# Mutating a nanobody against a cyclophilin-like protein

The target is a cyclophilin TM1367-like domain-containing protein from the TACK group.

Target sequence: MKRLRVYTKATGFVEIELLYDRNPKTVNAVLRVLPIESMALRWGDEVYFEVPVYIEKENAQEIVEKGDVAYWDTGHCICIFFGPTPATMRDEIRAAEPVNVFGRVIGDPEVFRRVRSGDKIRLELVRS

Starting nanobody, numbered sequentially: EVQLVESGGGLVQAGGSLRLSCVASGIDISLNTLAWYRQPPGNERDWVATILLRVAIYADSVKGRFTVSRDNAKNTLYLQMNSLEPEDTATYYCWDFSNRIWGQGTLVTVSS

Co-folded model of the target and the binder:
């Protein structure tokens, strides 16, 4: 079973399990472009970063769970959710638009609160 | 020494239009996520609109009526507000997610 890890100076390495059954085309598209080096941006309790992935909405959803890792097709970004965003209405976690959830953070996603806009971010395959 | 300064608020009749500006200094708005929020009298601040990278995103209550844009050369974020309604009455604020800085706000009053 393949895993990813994401690295920033603020968080260190954080592992991500892949959710093949949710959005398999998205998983495969992301795997094909690894490693990814990018620049993190914040939007409430969301970190997002531009990636060289150019696919459409698959089984996209607007309401996500804490720790979900998703692909946002409009912005060509990977998004990591760890709490409410500006679009959130109650105690939900709501993406700006429906997103393809393809992964889940292993461990405590609250570590992403340390990430600031402009931080370097790297996504890579965990070797077995 | 990051500063956000909003302007363009005022009194407007229902159905009218108004354009707000948020001039930033101490940051580069092309590298930061800024947002418009509003605080109706006696209420909490609500998110209105954001540009995420190159994509404008809106709260449902303002979609189709408001347009967010920016001028990177002037380091300025704009909010064009059309078809204004009395429930749009609020103090409008610019917010920088990275530095956690609010502007001073600009009051918009929409009369019926």
């Amino acid at each position: 079973m393949k895993r990813l890890r994401v690295y920033t100076k603020a968080t260190g390495f954080v592992e991500i399990e892949l959710l093949y059954d949710r959005n398999p085309k998205t998983v495969n598209a992301v795997l094909r472009v690894l490693p990814i080096e990018s620049m993190a941006l914040r939007w409430g309790d969301e970190v997002y970063f531009e990636v060289p992935v150019y696919i459409e909405k698959e089984n996209a959803q607007e309401i996500v769970e804490k720790g979900d890792v998703a692909y946002w097709d409009t912005g060509h970004c990977i998004c990591i959710f760890f709490g409410p965003t500006p679009a959130t209405m109650r105690d939900e976690i709501r993406a700006a638009e429906p997103v393809n959830v393809f992964g889940r953070v292993i461990g405590d996603p609250e570590v992403f609160r340390r990430v600031r806009s402009g931080d370097k971010i790297r996504l890579e395959l965990v070797r077995s | 020494e990051v500063q956000l300064v909003e302007s363009g608020g005022g009194l407007v009749q229902a159905g009218g239009s108004l354009r707000l500006s948020c001039v930033a200094s101490g940051i580069d708005i092309s590298l930061n996520t800024l947002a418009w929020y509003r605080q109706p009298p006696g209420n909490e601040r609500d998110w209105v609109a954001t540009i995420l990278l190159r994509v404008a995103i809106y709260a449902d209550s303002v979609k189709g009526r408001f347009t967010v844009s920016r001028d990177n050369a002037k380091n300025t974020l704009y909010l064009q507000m059309n078809s204004l309604e009395p429930e749009d009455t609020a103090t409008y604020y610019c917010w920088d997610f990275s530095n956690r800085i609010w502007g001073q706000g600009t009051l918009v009053t929409v009369s019926s």

All structures and binding effects here are computational predictions, not measurements.

## L52D

The binder's L52, in the CDR2 loop, rests against the target's aromatic W43, Y48 and W72. What happens with aspartate in its place?

Result: The mutation is predicted to be deleterious, so the starting design remains the baseline. The candidate cannot be placed reliably on the target. Aspartate probably gives up hydrophobic packing, and burying its charge would be costly.

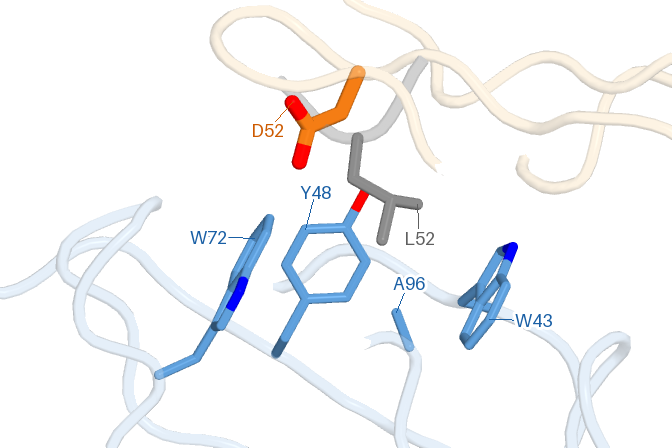
L52D overlaid on the baseline pose, with the old side chain gray, the new one orange and target W43, Y48 and W72 blue. Dashes in these pictures mark polar contacts in a single prediction; the description keeps to bonds found in a majority of the models.

## I57V

Also in CDR2, I57 contacts target A96 and E97. Does shortening it by one carbon matter?

Result: I57V is predicted to be beneficial and joins the baseline. Valine keeps the A96 contact but no longer reaches E97. The smaller side chain may fit more comfortably, though the contacts alone do not explain the gain.

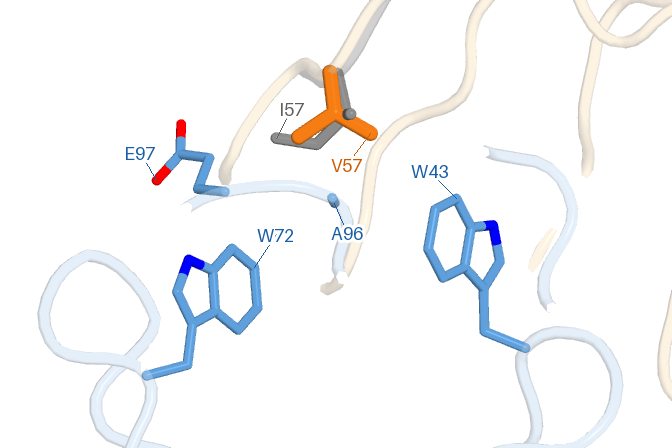
I57V beside target W43, W72, A96 and E97.

## L52N

Asparagine is close to leucine in size, polar but uncharged. How does it fare where L52 meets target W43, Y48 and W72?

Result: The change is predicted to be strongly deleterious, and leucine stays. No dependable binding pose emerges. Charge is evidently not the only issue here, since a neutral amide also seems a poor partner for these rings.

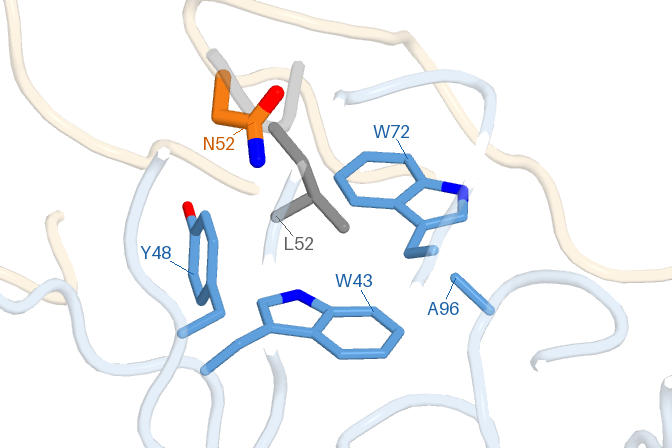
L52N superimposed on the baseline pose, among target W43, Y48 and W72.

## L31G/F97M

L31 in CDR1 only grazes target L41, while F97 in CDR3 lies against target W43 and P86. What follows from removing the first side chain and making the second a flexible methionine?

Result: The pair is predicted to be strongly deleterious and is dropped. Its placement on the target is uncertain. Glycine may loosen CDR1 and methionine may pack less well than a flat ring, but their effects cannot be separated.

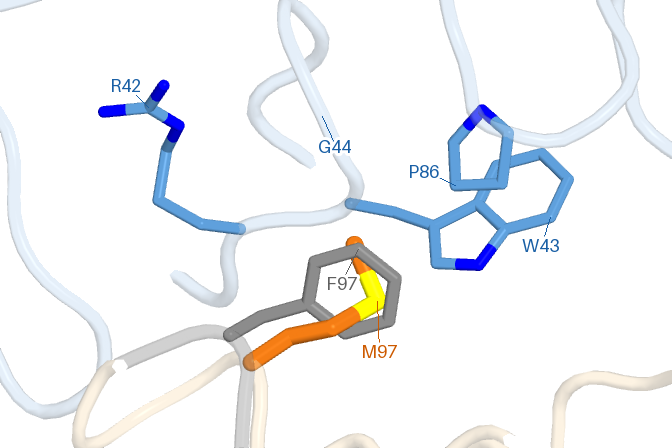
F97M laid onto the baseline pose, near target W43, G44 and P86.

## T33Y/S98K

The binder's T33 hydrogen-bonds to target Y48, and its S98 brushes target S117. How does the interface respond to larger side chains at both?

Result: Together they are predicted to be highly deleterious, leaving the baseline unchanged. There is no trustworthy pose to inspect. Tyrosine could crowd the spot where threonine makes its bond, and lysine could be repelled by the target's nearby R116.

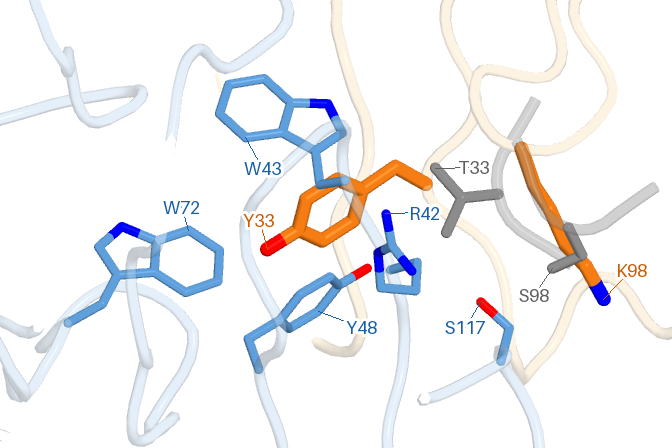
T33Y/S98K with target R42, W43, Y48 and S117.

## R54P/V55Y/F97Y

On the binder, R54 forms a salt bridge with target E50, V55 contacts target W72 and T74, and F97 meets target W43 and P86. What do a proline and two tyrosines do here?

Result: This combination is predicted to be strongly deleterious and is discarded. It yields no clear binding mode. Proline cannot keep the salt bridge and restricts the backbone, though either tyrosine could also contribute.

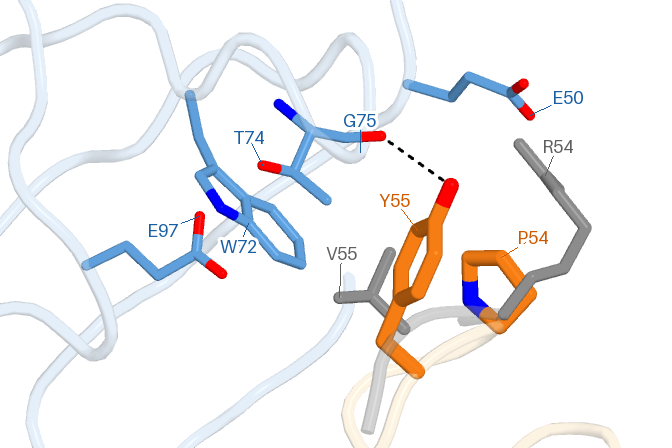
R54P and V55Y with target E50, W72 and T74.

## L53S

L53 in CDR2 sits against target L41 and Y48. What is the effect of a small, polar serine?

Result: Serine is predicted to be highly deleterious, so L53 is retained. The candidate has no well-defined position on the target. Serine probably offers too little nonpolar surface to cover the patch beneath leucine.

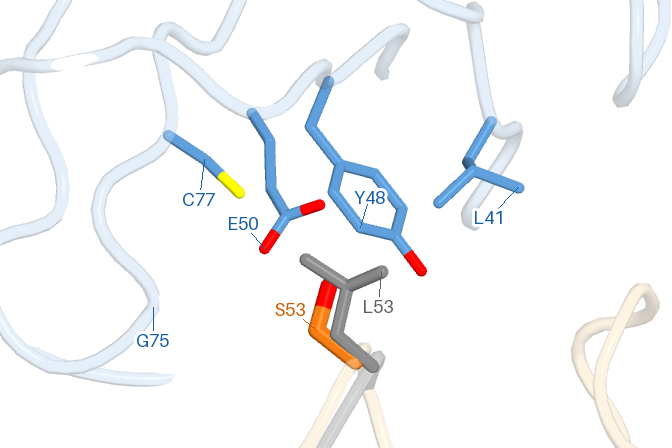
L53S overlaid on the baseline pose, by target L41, Y48 and E50.

## L53I/N99F

Here L53, next to target L41 and Y48, becomes its isomer isoleucine. The binder's N99, which has no stable target partner, becomes phenylalanine. How does this hydrophobic pair do?

Result: It is predicted to be strongly deleterious and is not kept. With the pose unresolved, the cause is open. Isoleucine's different branching and the added ring in CDR3 are both suspects.

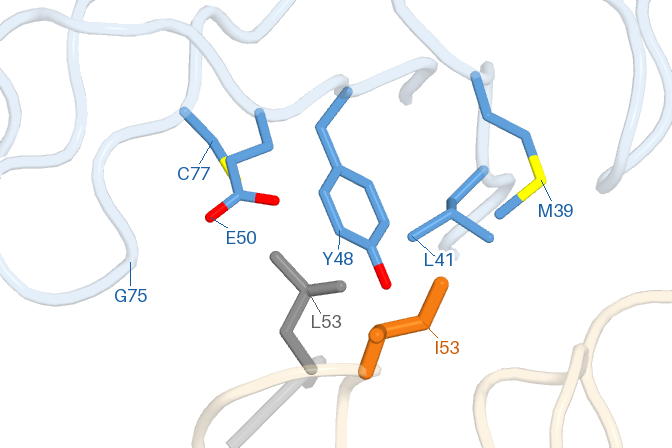
L53I with target L41, Y48, E50 and C77.

## A56P/S98N

The binder's A56 makes no lasting contact with the target, and its S98 just reaches target S117. Do proline and asparagine make a difference?

Result: The pair is predicted to be beneficial, and both enter the baseline. P56 still has no steady partner and N98 only skims S117, so the contacts offer no explanation. Proline might stiffen CDR2 in a useful shape, but neither mutation is tested alone.

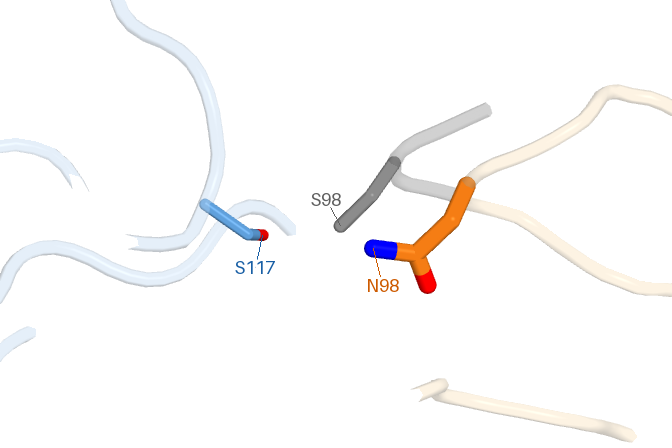
S98N next to target S117.

## T50L/N98S

T50 in CDR2 leans on target W43, and N98 lightly touches target S117. What if the first grows to leucine while the second returns to serine?

Result: The mutations are predicted to be strongly deleterious, and the baseline stands. No reliable complex is obtained. Earlier baselines accommodate S98, which hints at crowding by leucine near W43, although the reversion may share the cost.

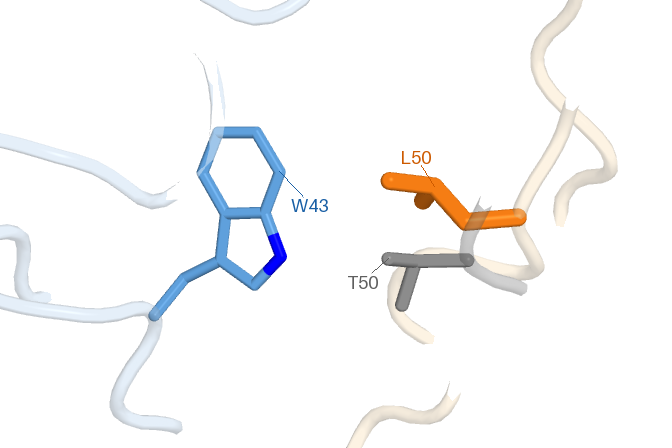
T50L beside target W43.

## L52I/F97L/N98S

The binder's L52 contacts target W43, Y48 and W72, its F97 contacts W43 and P86, and its N98 grazes S117. How do three fairly conservative swaps add up?

Result: Their joint effect is predicted to be highly deleterious, and none is adopted. The binding geometry is uncertain. Positions 52 and 97 both stay hydrophobic, so shape may matter as much as greasiness around W43.

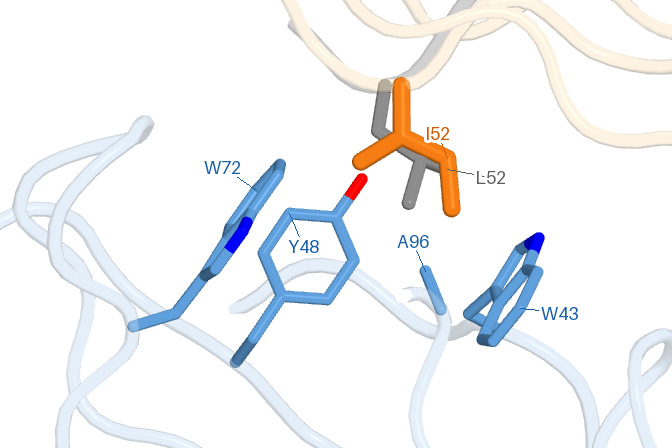
L52I among target W43, Y48 and W72.

## L53T

In the current baseline, L53 touches target L41, Y48 and E50. How does threonine, with both a methyl and a hydroxyl, compare?

Result: L53T is predicted to be strongly deleterious and is set aside. As with serine, no convincing pose is found, suggesting that a short, polar side chain cannot replace leucine's packing.

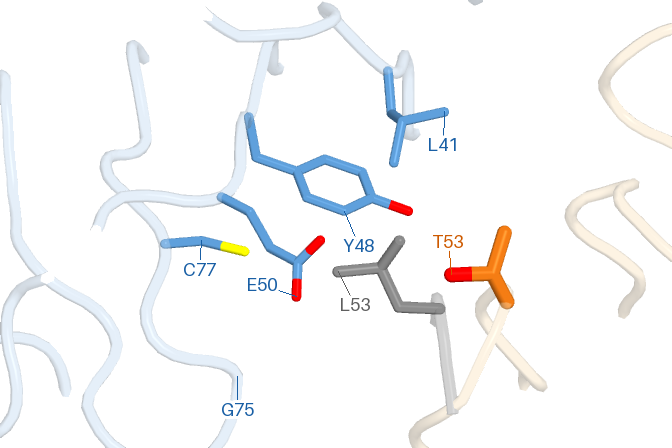
L53T superimposed on the baseline pose, near target L41, Y48 and E50.

## L53I

Isoleucine now replaces L53 on its own, at the contact with target L41, Y48 and E50. What does moving the side chain's branch point do?

Result: The swap is predicted to be deleterious, so leucine remains. I53 keeps those partners and adds target C77, so lost contacts are not the explanation. Branching next to the backbone may make the fit more strained.

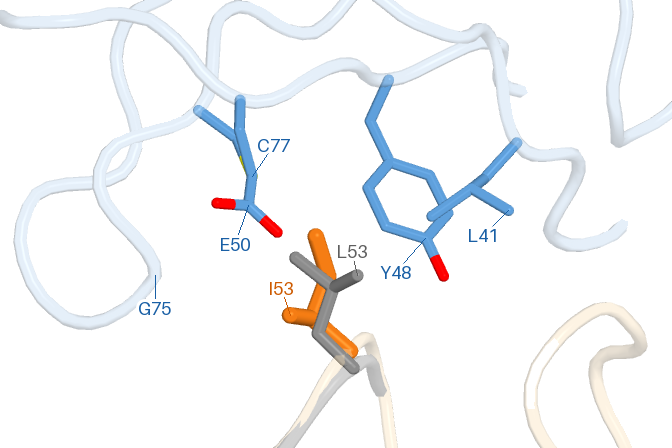
L53I alongside target L41, Y48, E50 and C77.

## V57I

The binder's V57 rests on target A96. With proline now next door, how does the original isoleucine fare?

Result: The reversion is predicted to be deleterious, and valine stays. I57 reaches target W43 as well as A96, but an extra contact need not be a favorable one. Both comparisons at this position suggest that the space suits the smaller residue.

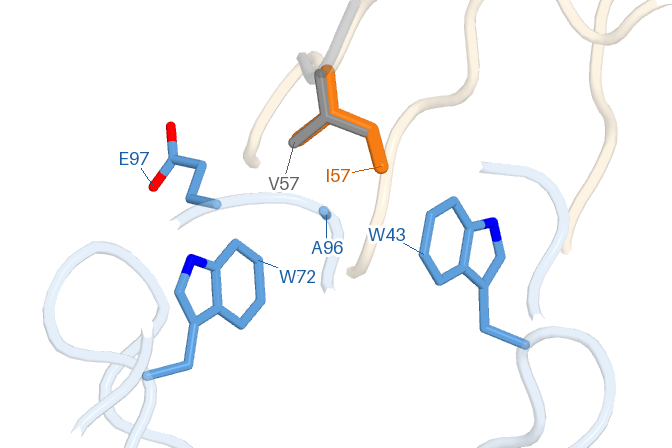
V57I with target W43, W72, A96 and E97.

## L52M/F97Y/N98L

This candidate alters L52 against target W43, Y48 and W72, F97 against target W43 and P86, and N98 at the edge of target S117. What do methionine, tyrosine and leucine bring?

Result: The set is predicted to be deleterious and is not carried forward. M52 and Y97 keep their predecessors' partners, Y97 adds a hydrogen bond to W43, and L98 settles against S117. These contacts do not account for the loss, though ordering a flexible methionine could carry a cost.

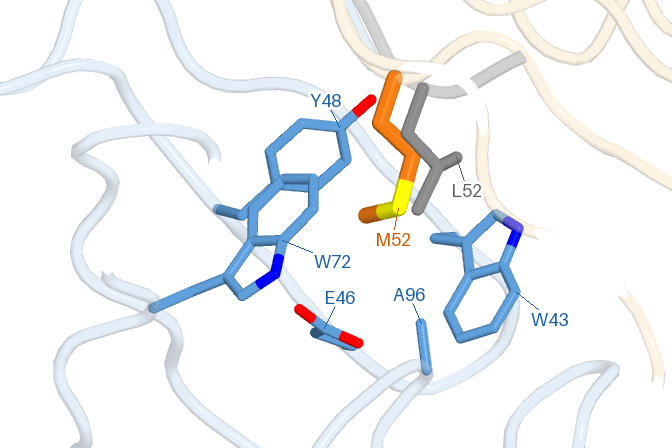
L52M surrounded by target W43, Y48 and W72.

## T50M/L52M/N98S

The binder's T50 and L52 both touch target W43, with L52 also reaching Y48 and W72, while its N98 brushes target S117. What comes of two methionines and a serine?

Result: They are predicted to be strongly deleterious, and the baseline holds. All three positions keep the same partners, so the cause is not evident. Both candidates that enlarge T50 fare badly, which could mean space is tight there, but both also carry N98S.

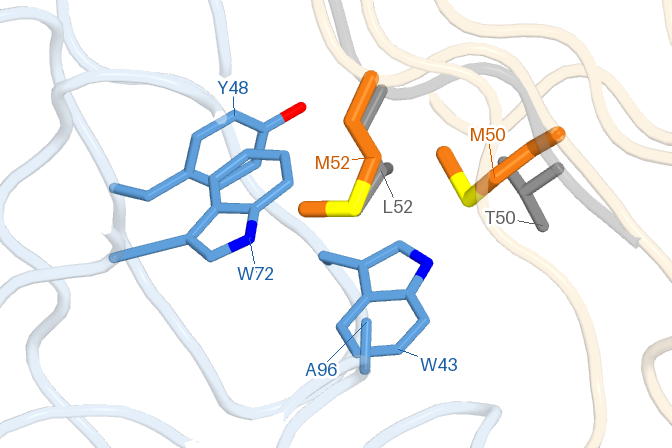
T50M and L52M with target W43, Y48 and W72.

## D28I/L34V/R100Q

D28 and L34 in CDR1 have no persistent target contacts. R100 in CDR3 lies near the target's R42, also positively charged. What happens when all three change?

Result: The trio is predicted to be beneficial and becomes part of the baseline. None of the new residues steadily touches the target, but others shift. F97 gains contact with target R42, N98 sits more firmly on target S117, and N99 hydrogen-bonds to target R116, while L53 loses target L41. Relief of charge repulsion may let CDR3 settle closer, although the CDR1 mutations could also contribute.

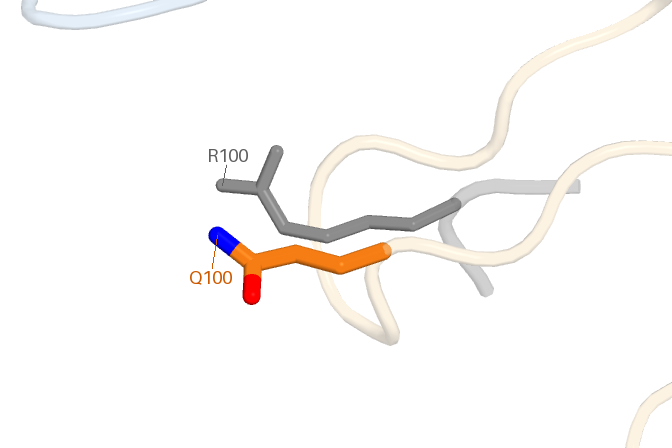
R100Q, with no target residue close enough to be drawn.

## N32I/L52F

The binder's N32 makes glancing contact with target L41 and S117, and its L52 lies among target W43, Y48 and W72. What is the effect of isoleucine at the first and an aromatic ring at the second?

Result: This pairing is predicted to be highly deleterious and is rejected. The candidate cannot be positioned with confidence. Phenylalanine may be too bulky for leucine's space, though N32I cannot be ruled out.

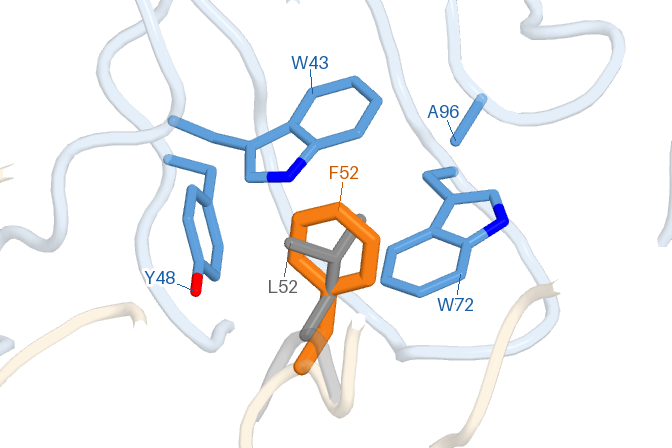
L52F among target W43, Y48 and W72.

## N99D

The binder's N99 now hydrogen-bonds to target R116. What changes with aspartate, similar in shape but negatively charged?

Result: N99D is predicted to be beneficial and is kept. The hydrogen bond becomes a salt bridge, and neighboring N98 gains a backbone hydrogen bond to R116. Aspartate probably adds charge attraction without needing more room.

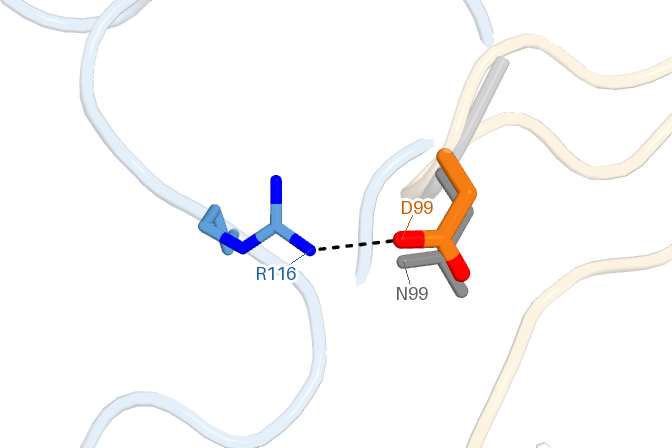
N99D beside target R116.

## The final design and what the target wants

The best design carries D28I/L34V/A56P/I57V/S98N/N99D/R100Q. Together these mutations are predicted to be strongly beneficial relative to the start, and the interface is modelled with confidence.

Final sequence: EVQLVESGGGLVQAGGSLRLSCVASGIIISLNTVAWYRQPPGNERDWVATILLRVPVYADSVKGRFTVSRDNAKNTLYLQMNSLEPEDTATYYCWDFNDQIWGQGTLVTVSS

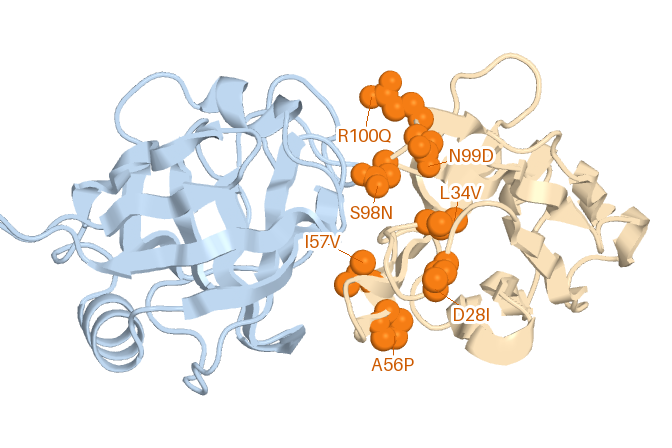
The final complex, with the target pale blue, the binder pale orange and the side chains that differ from the start as orange spheres.

The predictions favor a closely fitted, largely hydrophobic surface around target W43, built from the binder's T33, W47, T50, L52 and F97. The two threonines also supply hydrogen bonds, and framework W47, never mutated here, extends to target P86 and A87. Leucine is preferred to the alternatives tried at 52 and 53, and valine to isoleucine at 57, while V55 covers target W72 and T74.

Around this core, the predictions favor complementary charge: binder R54 opposite target E50, and binder D99 opposite target R116, with N98 making polar contacts alongside. A neutral residue at binder position 100, near target R42, may help too.

The clearest things to avoid are polar residues at 52 and 53. Extra bulk at 33, 50 or 52 and replacements for F97 also look risky, though that evidence comes only from combined mutations. In the core, predicted binding appears to depend more on side-chain shape than on adding contacts.